Mutating a minibinder against a bacterial GAF domain protein

The target is a bacterial GAF domain-containing protein, possibly just one domain of it: MAEELTFISGSKEEQYLSLLPQVRSLIEGEVDLVANLANVAAALKEAFDFFWVGFYLVKQDQLVLGPFQGPVACTRIRKGKGVCGTAWQEGATLLVPDVEVFPGHIACSSLSRSEIVVPLIKDGEVWGVLDIDSDLLNFFDETDRKYLEEMCGYLSK

The binder starts as this 89-residue design: MSEEVRRIMRRIIERQIREIVRQLEARGIRDFTIEPAVKDGELVFAVKYRRPGKSNWWYANMALNPEKLSPEEREALREFLEYYRELSR

This is the structural model for those sequences.
């Protein structure tokens, strides 16, 4: 049985600071990766006004759709393609204020306007990405990068 | 900080607020506040809003889109952020 999460009202940073220890505890209580990815996507979707939140996992030479919340999405993304593939290739978080001007953007949904992609890294190797989209331009900032990178660190233990 | 930089920054901020308002209203969002702030060396717009028919308040830090700035405006922004960083020490 999943624990009830507590969601607070406040600044974005206050919401992250409240959520992170709860998510860490949830992950530490579960050994199954898919279960943890599913719960993290659900927690983020409930806590924030994200249009789409989900994971892609490296399988062979592609990113393959993992657990997510939101509309139907692309199932496979090649390395270096789109925001997700570029974040994989670079091994770095990409914060995209306007997806329509991102070179090589893959439009999985016409309603997506801004995006952040955080690579999941273990021992210097990218094994997946956390992908979050908003229907608002410029939705993500350095606060998102900071705390999402920390949260993804919990997943790569 | 010069009066010229201050004038340009006011123009940038007012224009960005109008764009954020347009974006929110296009989605039927009518309950919101927008407050410019500097966070982590970046000009952001702290938006508190509520989607139509929902009781939840949401919070976002909407960043300025530098691709929509002229070279003069980019320089003014750089000088503004440097000035603000010095004040924060």
């Amino acid at each position: 049985m999943a624990e009830e999460l507590t969601f607070i009202s406040g600044s974005k940073e206050e919401q992250y600071l409240s959520l992170l220890p709860q998510v860490r505890s949830l992950i530490e209580g579960e050994v199954d990766l898919v279960a943890n990815l599913a719960n993290v996507a659900a927690a983020l979707k409930e806590a924030f006004d994200f249009f789409w939140v989900g994971f892609y996992l490296v399988k062979q030479d592609q990113l393959v759709l993992g657990p997510f919340q939101g509309p139907v999405a692309c199932t496979r993304i090649r390395k270096g393609k789109g925001v997700c593939g570029t974040a994989w290739q670079e091994g770095a978080t990409l914060l995209v204020p306007d997806v329509e001007v991102f070179p090589g953007h893959i439009a999985c949904s016409s309603l997506s306007r801004s995006e952040i992609v955080v690579p999941l890294i273990k021992d210097g190797e990218v094994w997946g990405v956390l992908d979050i989209d908003s229907d608002l331009l410029n939705f993500f900032d350095e606060t998102d990068r900071k705390y999402l990178e920390e949260m993804c660190g919990y997943l790569s233990k | 900080m010069s009066e010229e930089v201050r004038r340009i920054m006011r123009r940038i901020i007012e224009r960005q607020i109008r764009e954020i308002v347009r974006q929110l209203e296009a989605r039927g969002i009518r309950d919101f506040t927008i407050e410019p702030a500097v966070k982590d060396g970046e000009l952001v717009f702290a938006v508190k809003y509520r989607r139509p028919g929902k009781s939840n308040w949401w919070y976002a830090n909407m960043a300025l889109n530098p691709e929509k700035l002229s070279p003069e405006e980019r320089e003014a922004l750089r000088e503004f952020l440097e000035y603000y960083r010095e004040l924060s020490r």

The site consists mostly of target loops: Ser9 to Ser11, Phe48 and Asp49, and a stretch from Asp135 to Asp141 that mixes acidic and hydrophobic side chains. All structures and outcomes here are computed, with none measured in an assay. Each mutant is made from the reference, the best design so far, and compared with it. Mutations always refer to the binder.

Problem: Does Arg27 to Ala leave predicted affinity intact?

Solution: No, predicted affinity drops. In the first helix, Arg27 forms a salt bridge and a backbone hydrogen bond with target Asp135 and lies against Leu136, despite the like charge of target Arg113 nearby. Alanine probably lacks the reach, though the mutant has no dependable placement on the target.

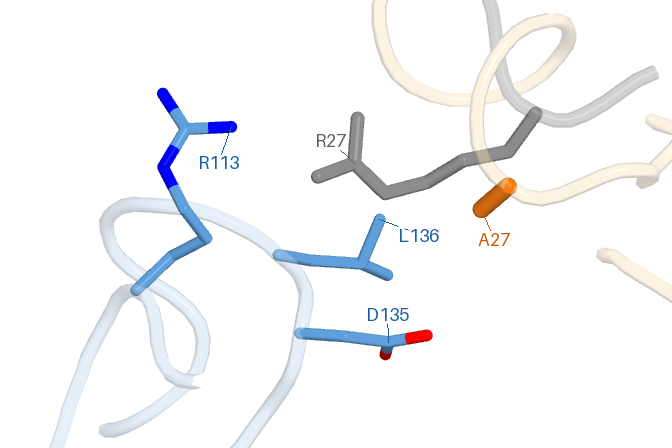
Arg27 to Ala, with the old side chain gray, the new one orange, and target Arg113, Asp135 and Leu136 blue. Throughout, dashed lines are the polar contacts of just the one model drawn; a bond that most other predictions lack is treated as absent in the text.

Problem: Consider Arg51 to Leu. Does it raise, lower or preserve modelled binding?

Solution: It lowers modelled binding sharply. This loop arginine forms salt bridges with two target acids, Asp49 and Asp135. The mutant's pose is uncertain, but leucine has no charge to offer either.

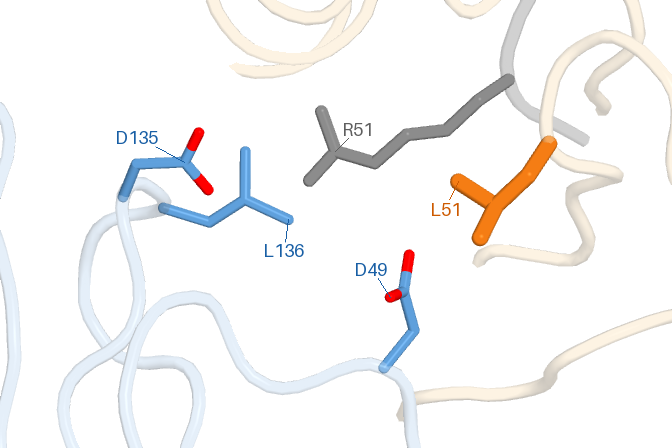
Arg51 to Leu near target Asp49, Asp135 and Leu136.

Problem: Suppose only mutants with better predicted binding are worth making. Does Arg27 to Tyr qualify?

Solution: It doesn't; predicted binding goes down, and no reliable complex emerges. Tyrosine is large, but its rigid ring may be unable to follow arginine's path along target Asp135 and Leu136.

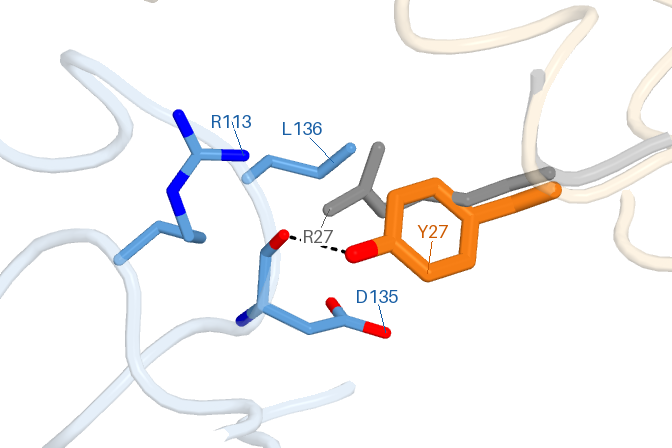
Arg27 to Tyr near target Arg113, Asp135 and Leu136.

Problem: Does Arg51 to Ala give better computed affinity than the reference has?

Solution: No, computed affinity is far poorer. The mutant cannot be placed with confidence, but losing the salt bridges to target Asp49 and Asp135 is a likely cause.

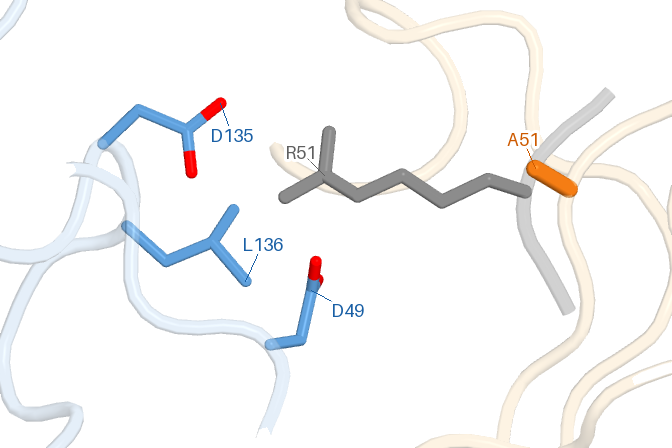
Arg51 to Ala, laid onto the reference pose, near target Asp49, Asp135 and Leu136.

Problem: What happens to predicted binding with Tyr49 to Leu?

Solution: It is predicted to get much weaker. Binder Tyr49, on the second strand, rests against target Asp49 and hydrogen bonds to it. Leucine has neither ring nor hydroxyl, so either loss could matter, and its own contacts are uncertain.

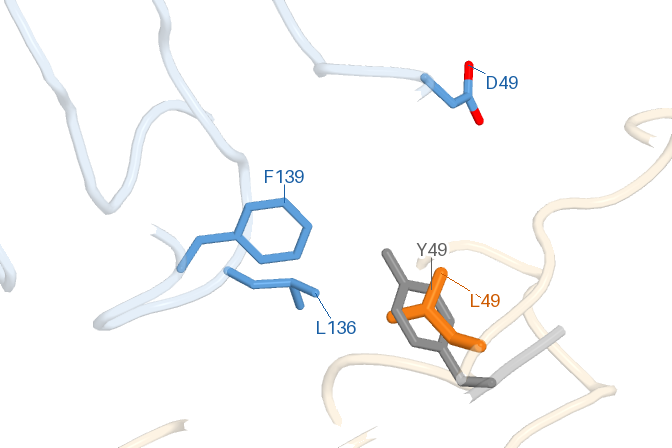
Tyr49 to Leu near target Asp49, Leu136 and Phe139.

Problem: Could Arg51 to Asn tighten the modelled hold on the target?

Solution: No, the modelled hold is far looser, with no trustworthy pose. Asparagine is polar but short and neutral, which suggests that spanning the two target aspartates takes charge, length or both.

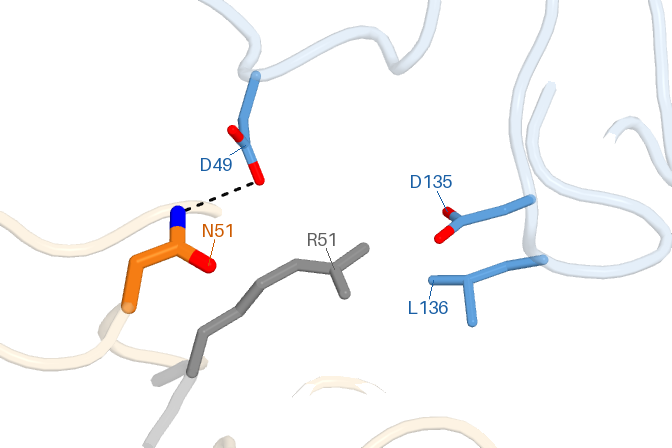
Arg51 to Asn near target Asp49, Asp135 and Leu136.

Problem: Does Met62 to Asn leave expected affinity intact?

Solution: No, expected affinity falls steeply. Met62, on the third strand, nestles against target Leu136 and Asn138. A shorter, polar side chain probably covers that leucine poorly, although the mutant's arrangement is unresolved.

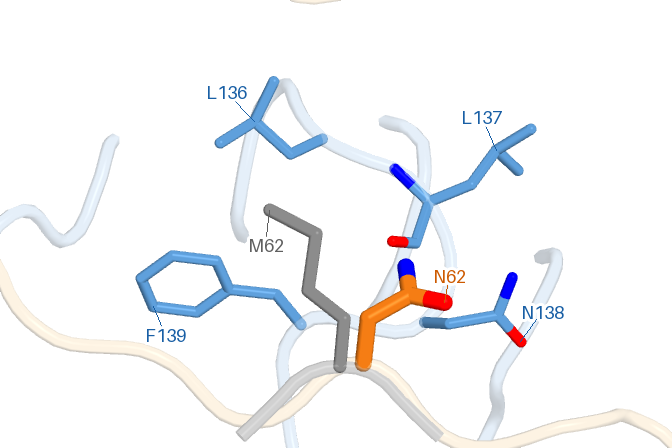
Met62 to Asn, laid onto the reference pose, near target Leu136, Leu137, Asn138 and Phe139.

Problem: Consider Tyr59 to Asn. Does it raise, lower or preserve predicted binding?

Solution: It roughly preserves predicted binding. The third-strand tyrosine lies across target Ser9, Gly10 and Ser11 and hydrogen bonds to Ser9. Asparagine instead bonds to the backbone of target Gly10, which seems to suffice. The reference keeps tyrosine.

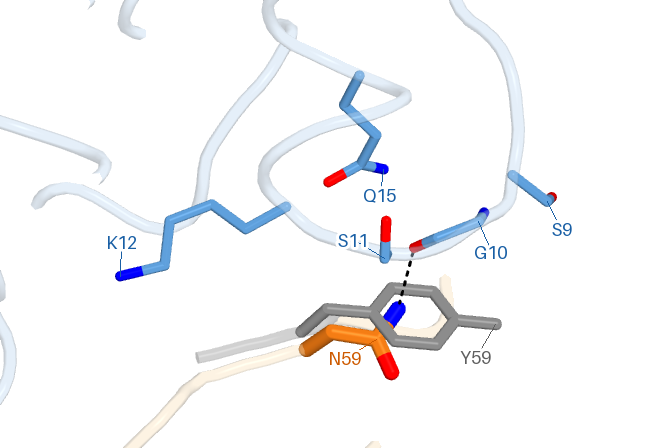
Tyr59 to Asn near target Ser9, Gly10 and Ser11.

Problem: If only a predicted improvement counts, does Asn65 to Trp qualify?

Solution: It doesn't; predicted binding is flat. The loop asparagine only grazes target Asn138, whereas tryptophan reaches target Pro97, Asp98 and Val101. Losses elsewhere may cancel that gain: binder Arg27 stops packing against target Asp135, and binder Tyr59 loses its bond to target Ser9.

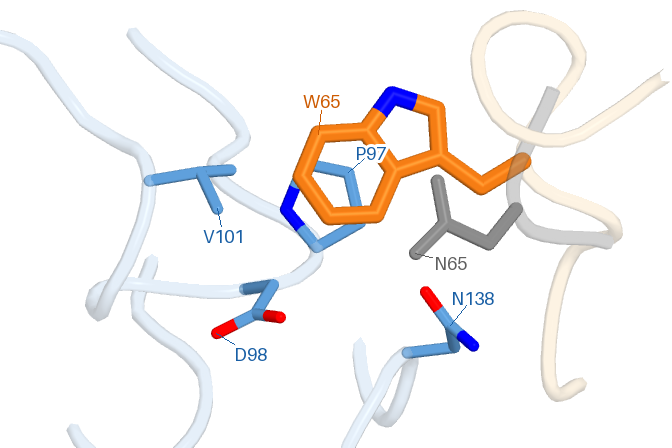
Asn65 to Trp near target Pro97, Asp98, Val101 and Asn138.

Problem: Does Ala60 to Gln beat the reference in computed affinity?

Solution: No, computed affinity is much poorer. Ala60, on the third strand, sets its methyl group against target Phe139. Glutamine may be too large for the space, though there is no firm pose to confirm it.

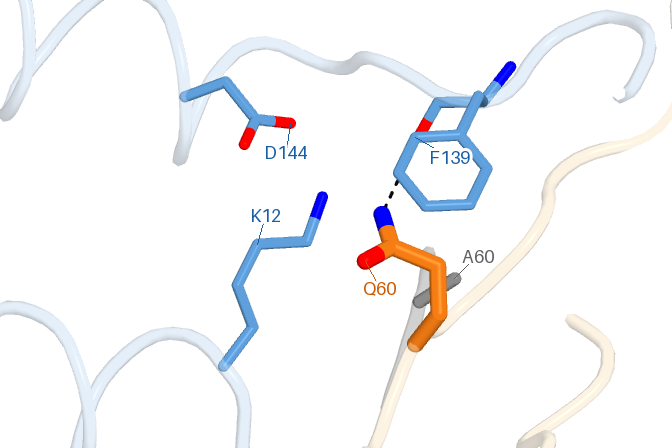
Ala60 to Gln near target Lys12, Phe139 and Asp144.

Problem: What happens to modelled binding with Asn56 to Lys?

Solution: Modelled binding improves greatly. The loop asparagine has no lasting target contact, while the longer lysine hydrogen bonds to the backbone of target Glu46. Its charge may also suit this acidic region. Elsewhere, binder Glu42 gains packing with target Glu142, while binder Arg51 loses packing with target Asp49 and binder Tyr59 its bond to target Ser9. This mutant becomes the reference.

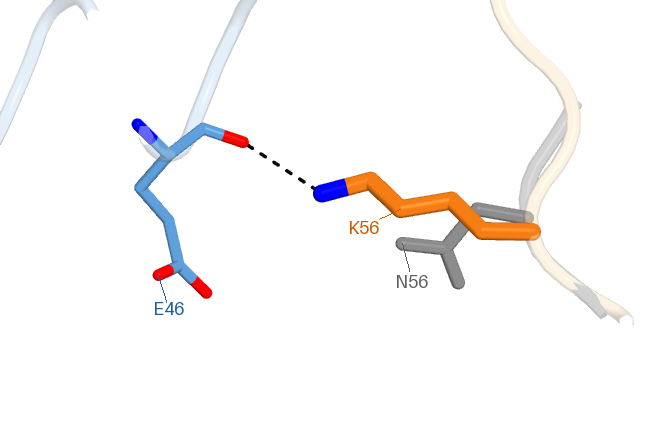
Asn56 to Lys near target Glu46.

Problem: Could Gln23 to His give a tighter predicted hold?

Solution: No, the predicted hold is looser. From the first helix, both residues touch target Leu136 and Leu137 and hydrogen bond to the latter's backbone. Binder Tyr49 even gains contact with target Leu136, so the contacts do not explain the decline.

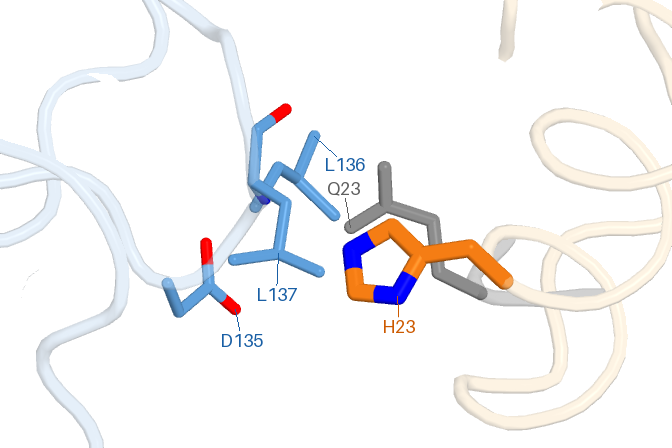
Gln23 to His near target Asp135, Leu136 and Leu137.

Problem: Does Ala63 to Ser leave predicted affinity unchanged?

Solution: No, predicted affinity actually increases. This loop position keeps its backbone-to-backbone hydrogen bond with target Asn138, and serine adds a bond to the backbone of target Phe140. Binder Tyr59 also regains its bond to target Ser9. The hydroxyl plausibly anchors the loop with little added bulk. Ser63 joins Lys56 in the reference.

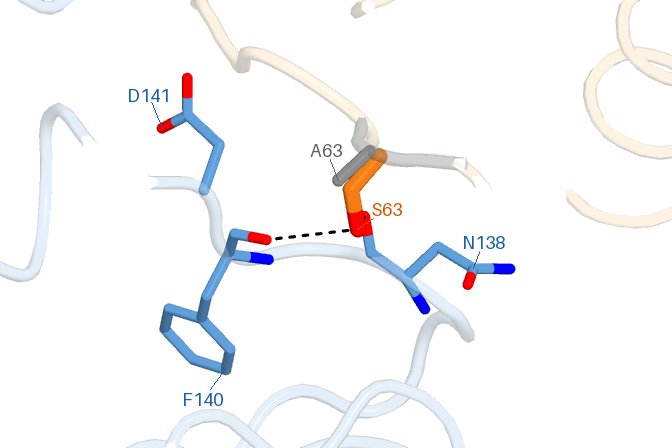
Ala63 to Ser near target Asn138, Phe140 and Asp141.

Problem: Consider Arg27 to Met. Does it raise, lower or preserve computed binding?

Solution: It about preserves computed binding. Methionine still lies against target Asp135, without the salt bridge, hydrogen bond or Leu136 contact, but also without a like charge beside target Arg113. A long, flexible chain may matter more than charge here, although alanine and tyrosine were tested on an earlier reference. Arg27 stays.

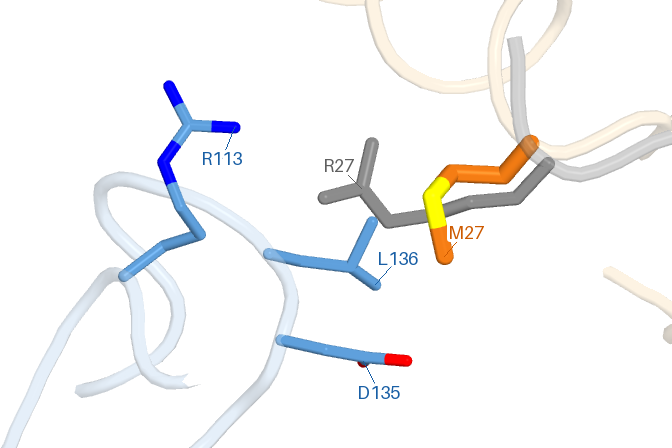
Arg27 to Met near target Arg113, Asp135 and Leu136.

Problem: With room only for mutants expected to bind better, does Asp40 to Leu qualify?

Solution: It qualifies; expected binding goes up. The loop aspartate merely brushes target Thr143, while leucine settles against Glu142, Thr143 and Lys146 on a target helix. Binder Glu42 loses its packing there. Covering these side chains' nonpolar parts probably helps, as may removing an acid near target Glu142. Leu40 enters the reference.

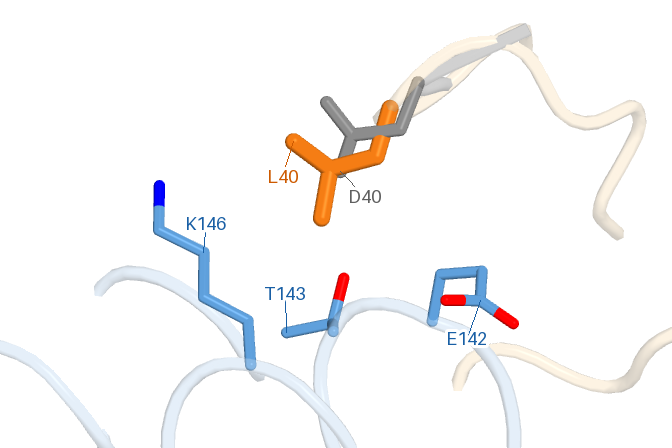
Asp40 to Leu near target Glu142, Thr143 and Lys146.

Problem: Does Ala60 to Leu give better predicted affinity than the reference has?

Solution: No, predicted affinity is far poorer. Leucine still meets target Phe139, and binder Arg51 regains packing with target Asp49, so the contacts show no cause. Since polar glutamine also fares badly, size is the likely problem.

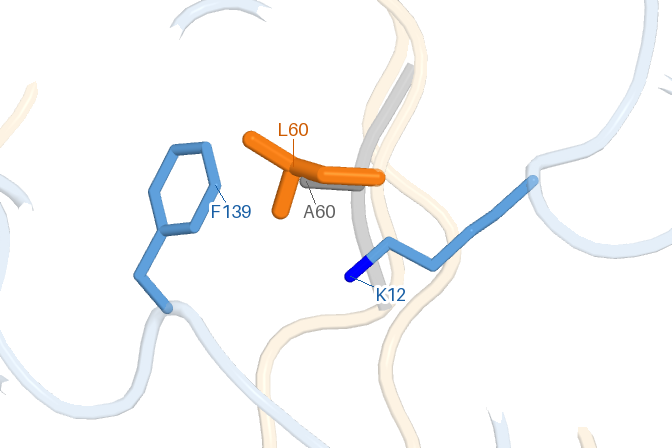
Ala60 to Leu near target Lys12 and Phe139.

Problem: What happens to modelled binding with Leu24 to Pro?

Solution: Modelled binding gets weaker. Leu24 leans on target Leu136, whereas proline makes no stable contact, and binder Arg27 loses that leucine too. Proline may distort the first helix, and added packing by binder Met62 against target Leu136, Asn138 and Phe139 does not compensate.

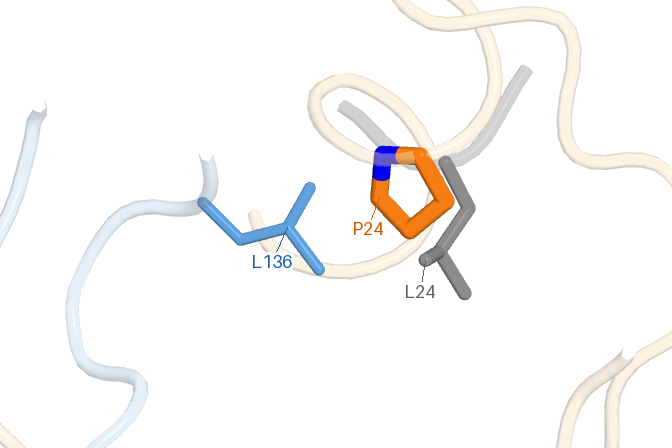
Leu24 to Pro near target Leu136.

Problem: Could Val44 to Leu tighten the computed hold?

Solution: No, the computed hold loosens. Both side chains touch target Asp141 from the second strand. Binder Glu42 and Asn61 gain contacts with target Glu142 and Lys12 respectively, but binder Leu40 loses target Lys146. The extra bulk may shift the fit, though the contacts leave this open.

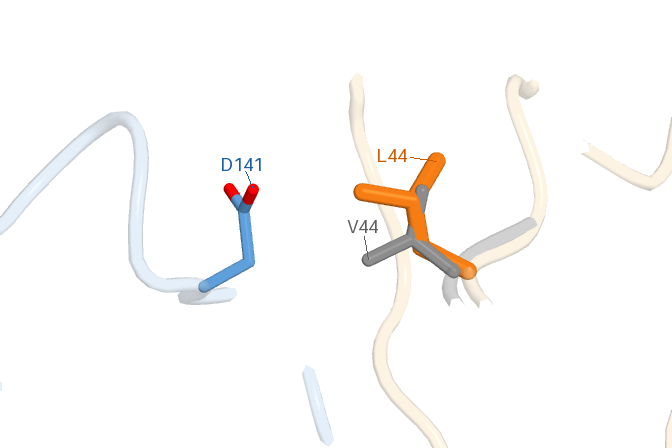
Val44 to Leu near target Asp141.

The best design combines Asp40 to Leu, Asn56 to Lys and Ala63 to Ser, has a confidently modelled interface, and is predicted to bind far better than the start: MSEEVRRIMRRIIERQIREIVRQLEARGIRDFTIEPAVKLGELVFAVKYRRPGKSKWWYANMSLNPEKLSPEEREALREFLEYYRELSR

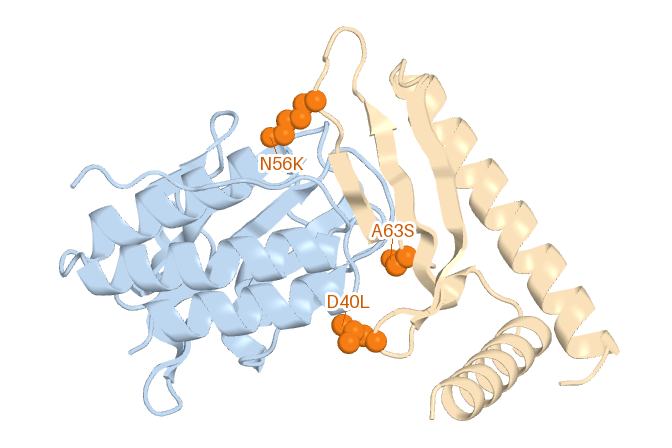
The final complex, with the target pale blue, the binder pale orange and the changed side chains as orange spheres.

The predictions favor a binder that meets the target's acidic surface with positive and hydrogen-bonding side chains: Arg51 between target Asp49 and Asp135, Tyr49 beside target Asp49, and Lys56 reaching the backbone of target Glu46. Around target Leu136, they favor hydrophobic binder residues Leu24 and Met62, glutamine over histidine at 23, and a long, flexible arginine or methionine at 27. Binder Ser63 supplies a small hydroxyl for the target backbone, and binder Leu40 covers the neighboring target helix.

Binder positions 59 and 65 each tolerate the one replacement tried, without predicted gain. The predictions argue against enlarging binder Ala60 or Val44, putting proline at 24, placing alanine or tyrosine at 27, or giving up Arg51, Tyr49 or Met62.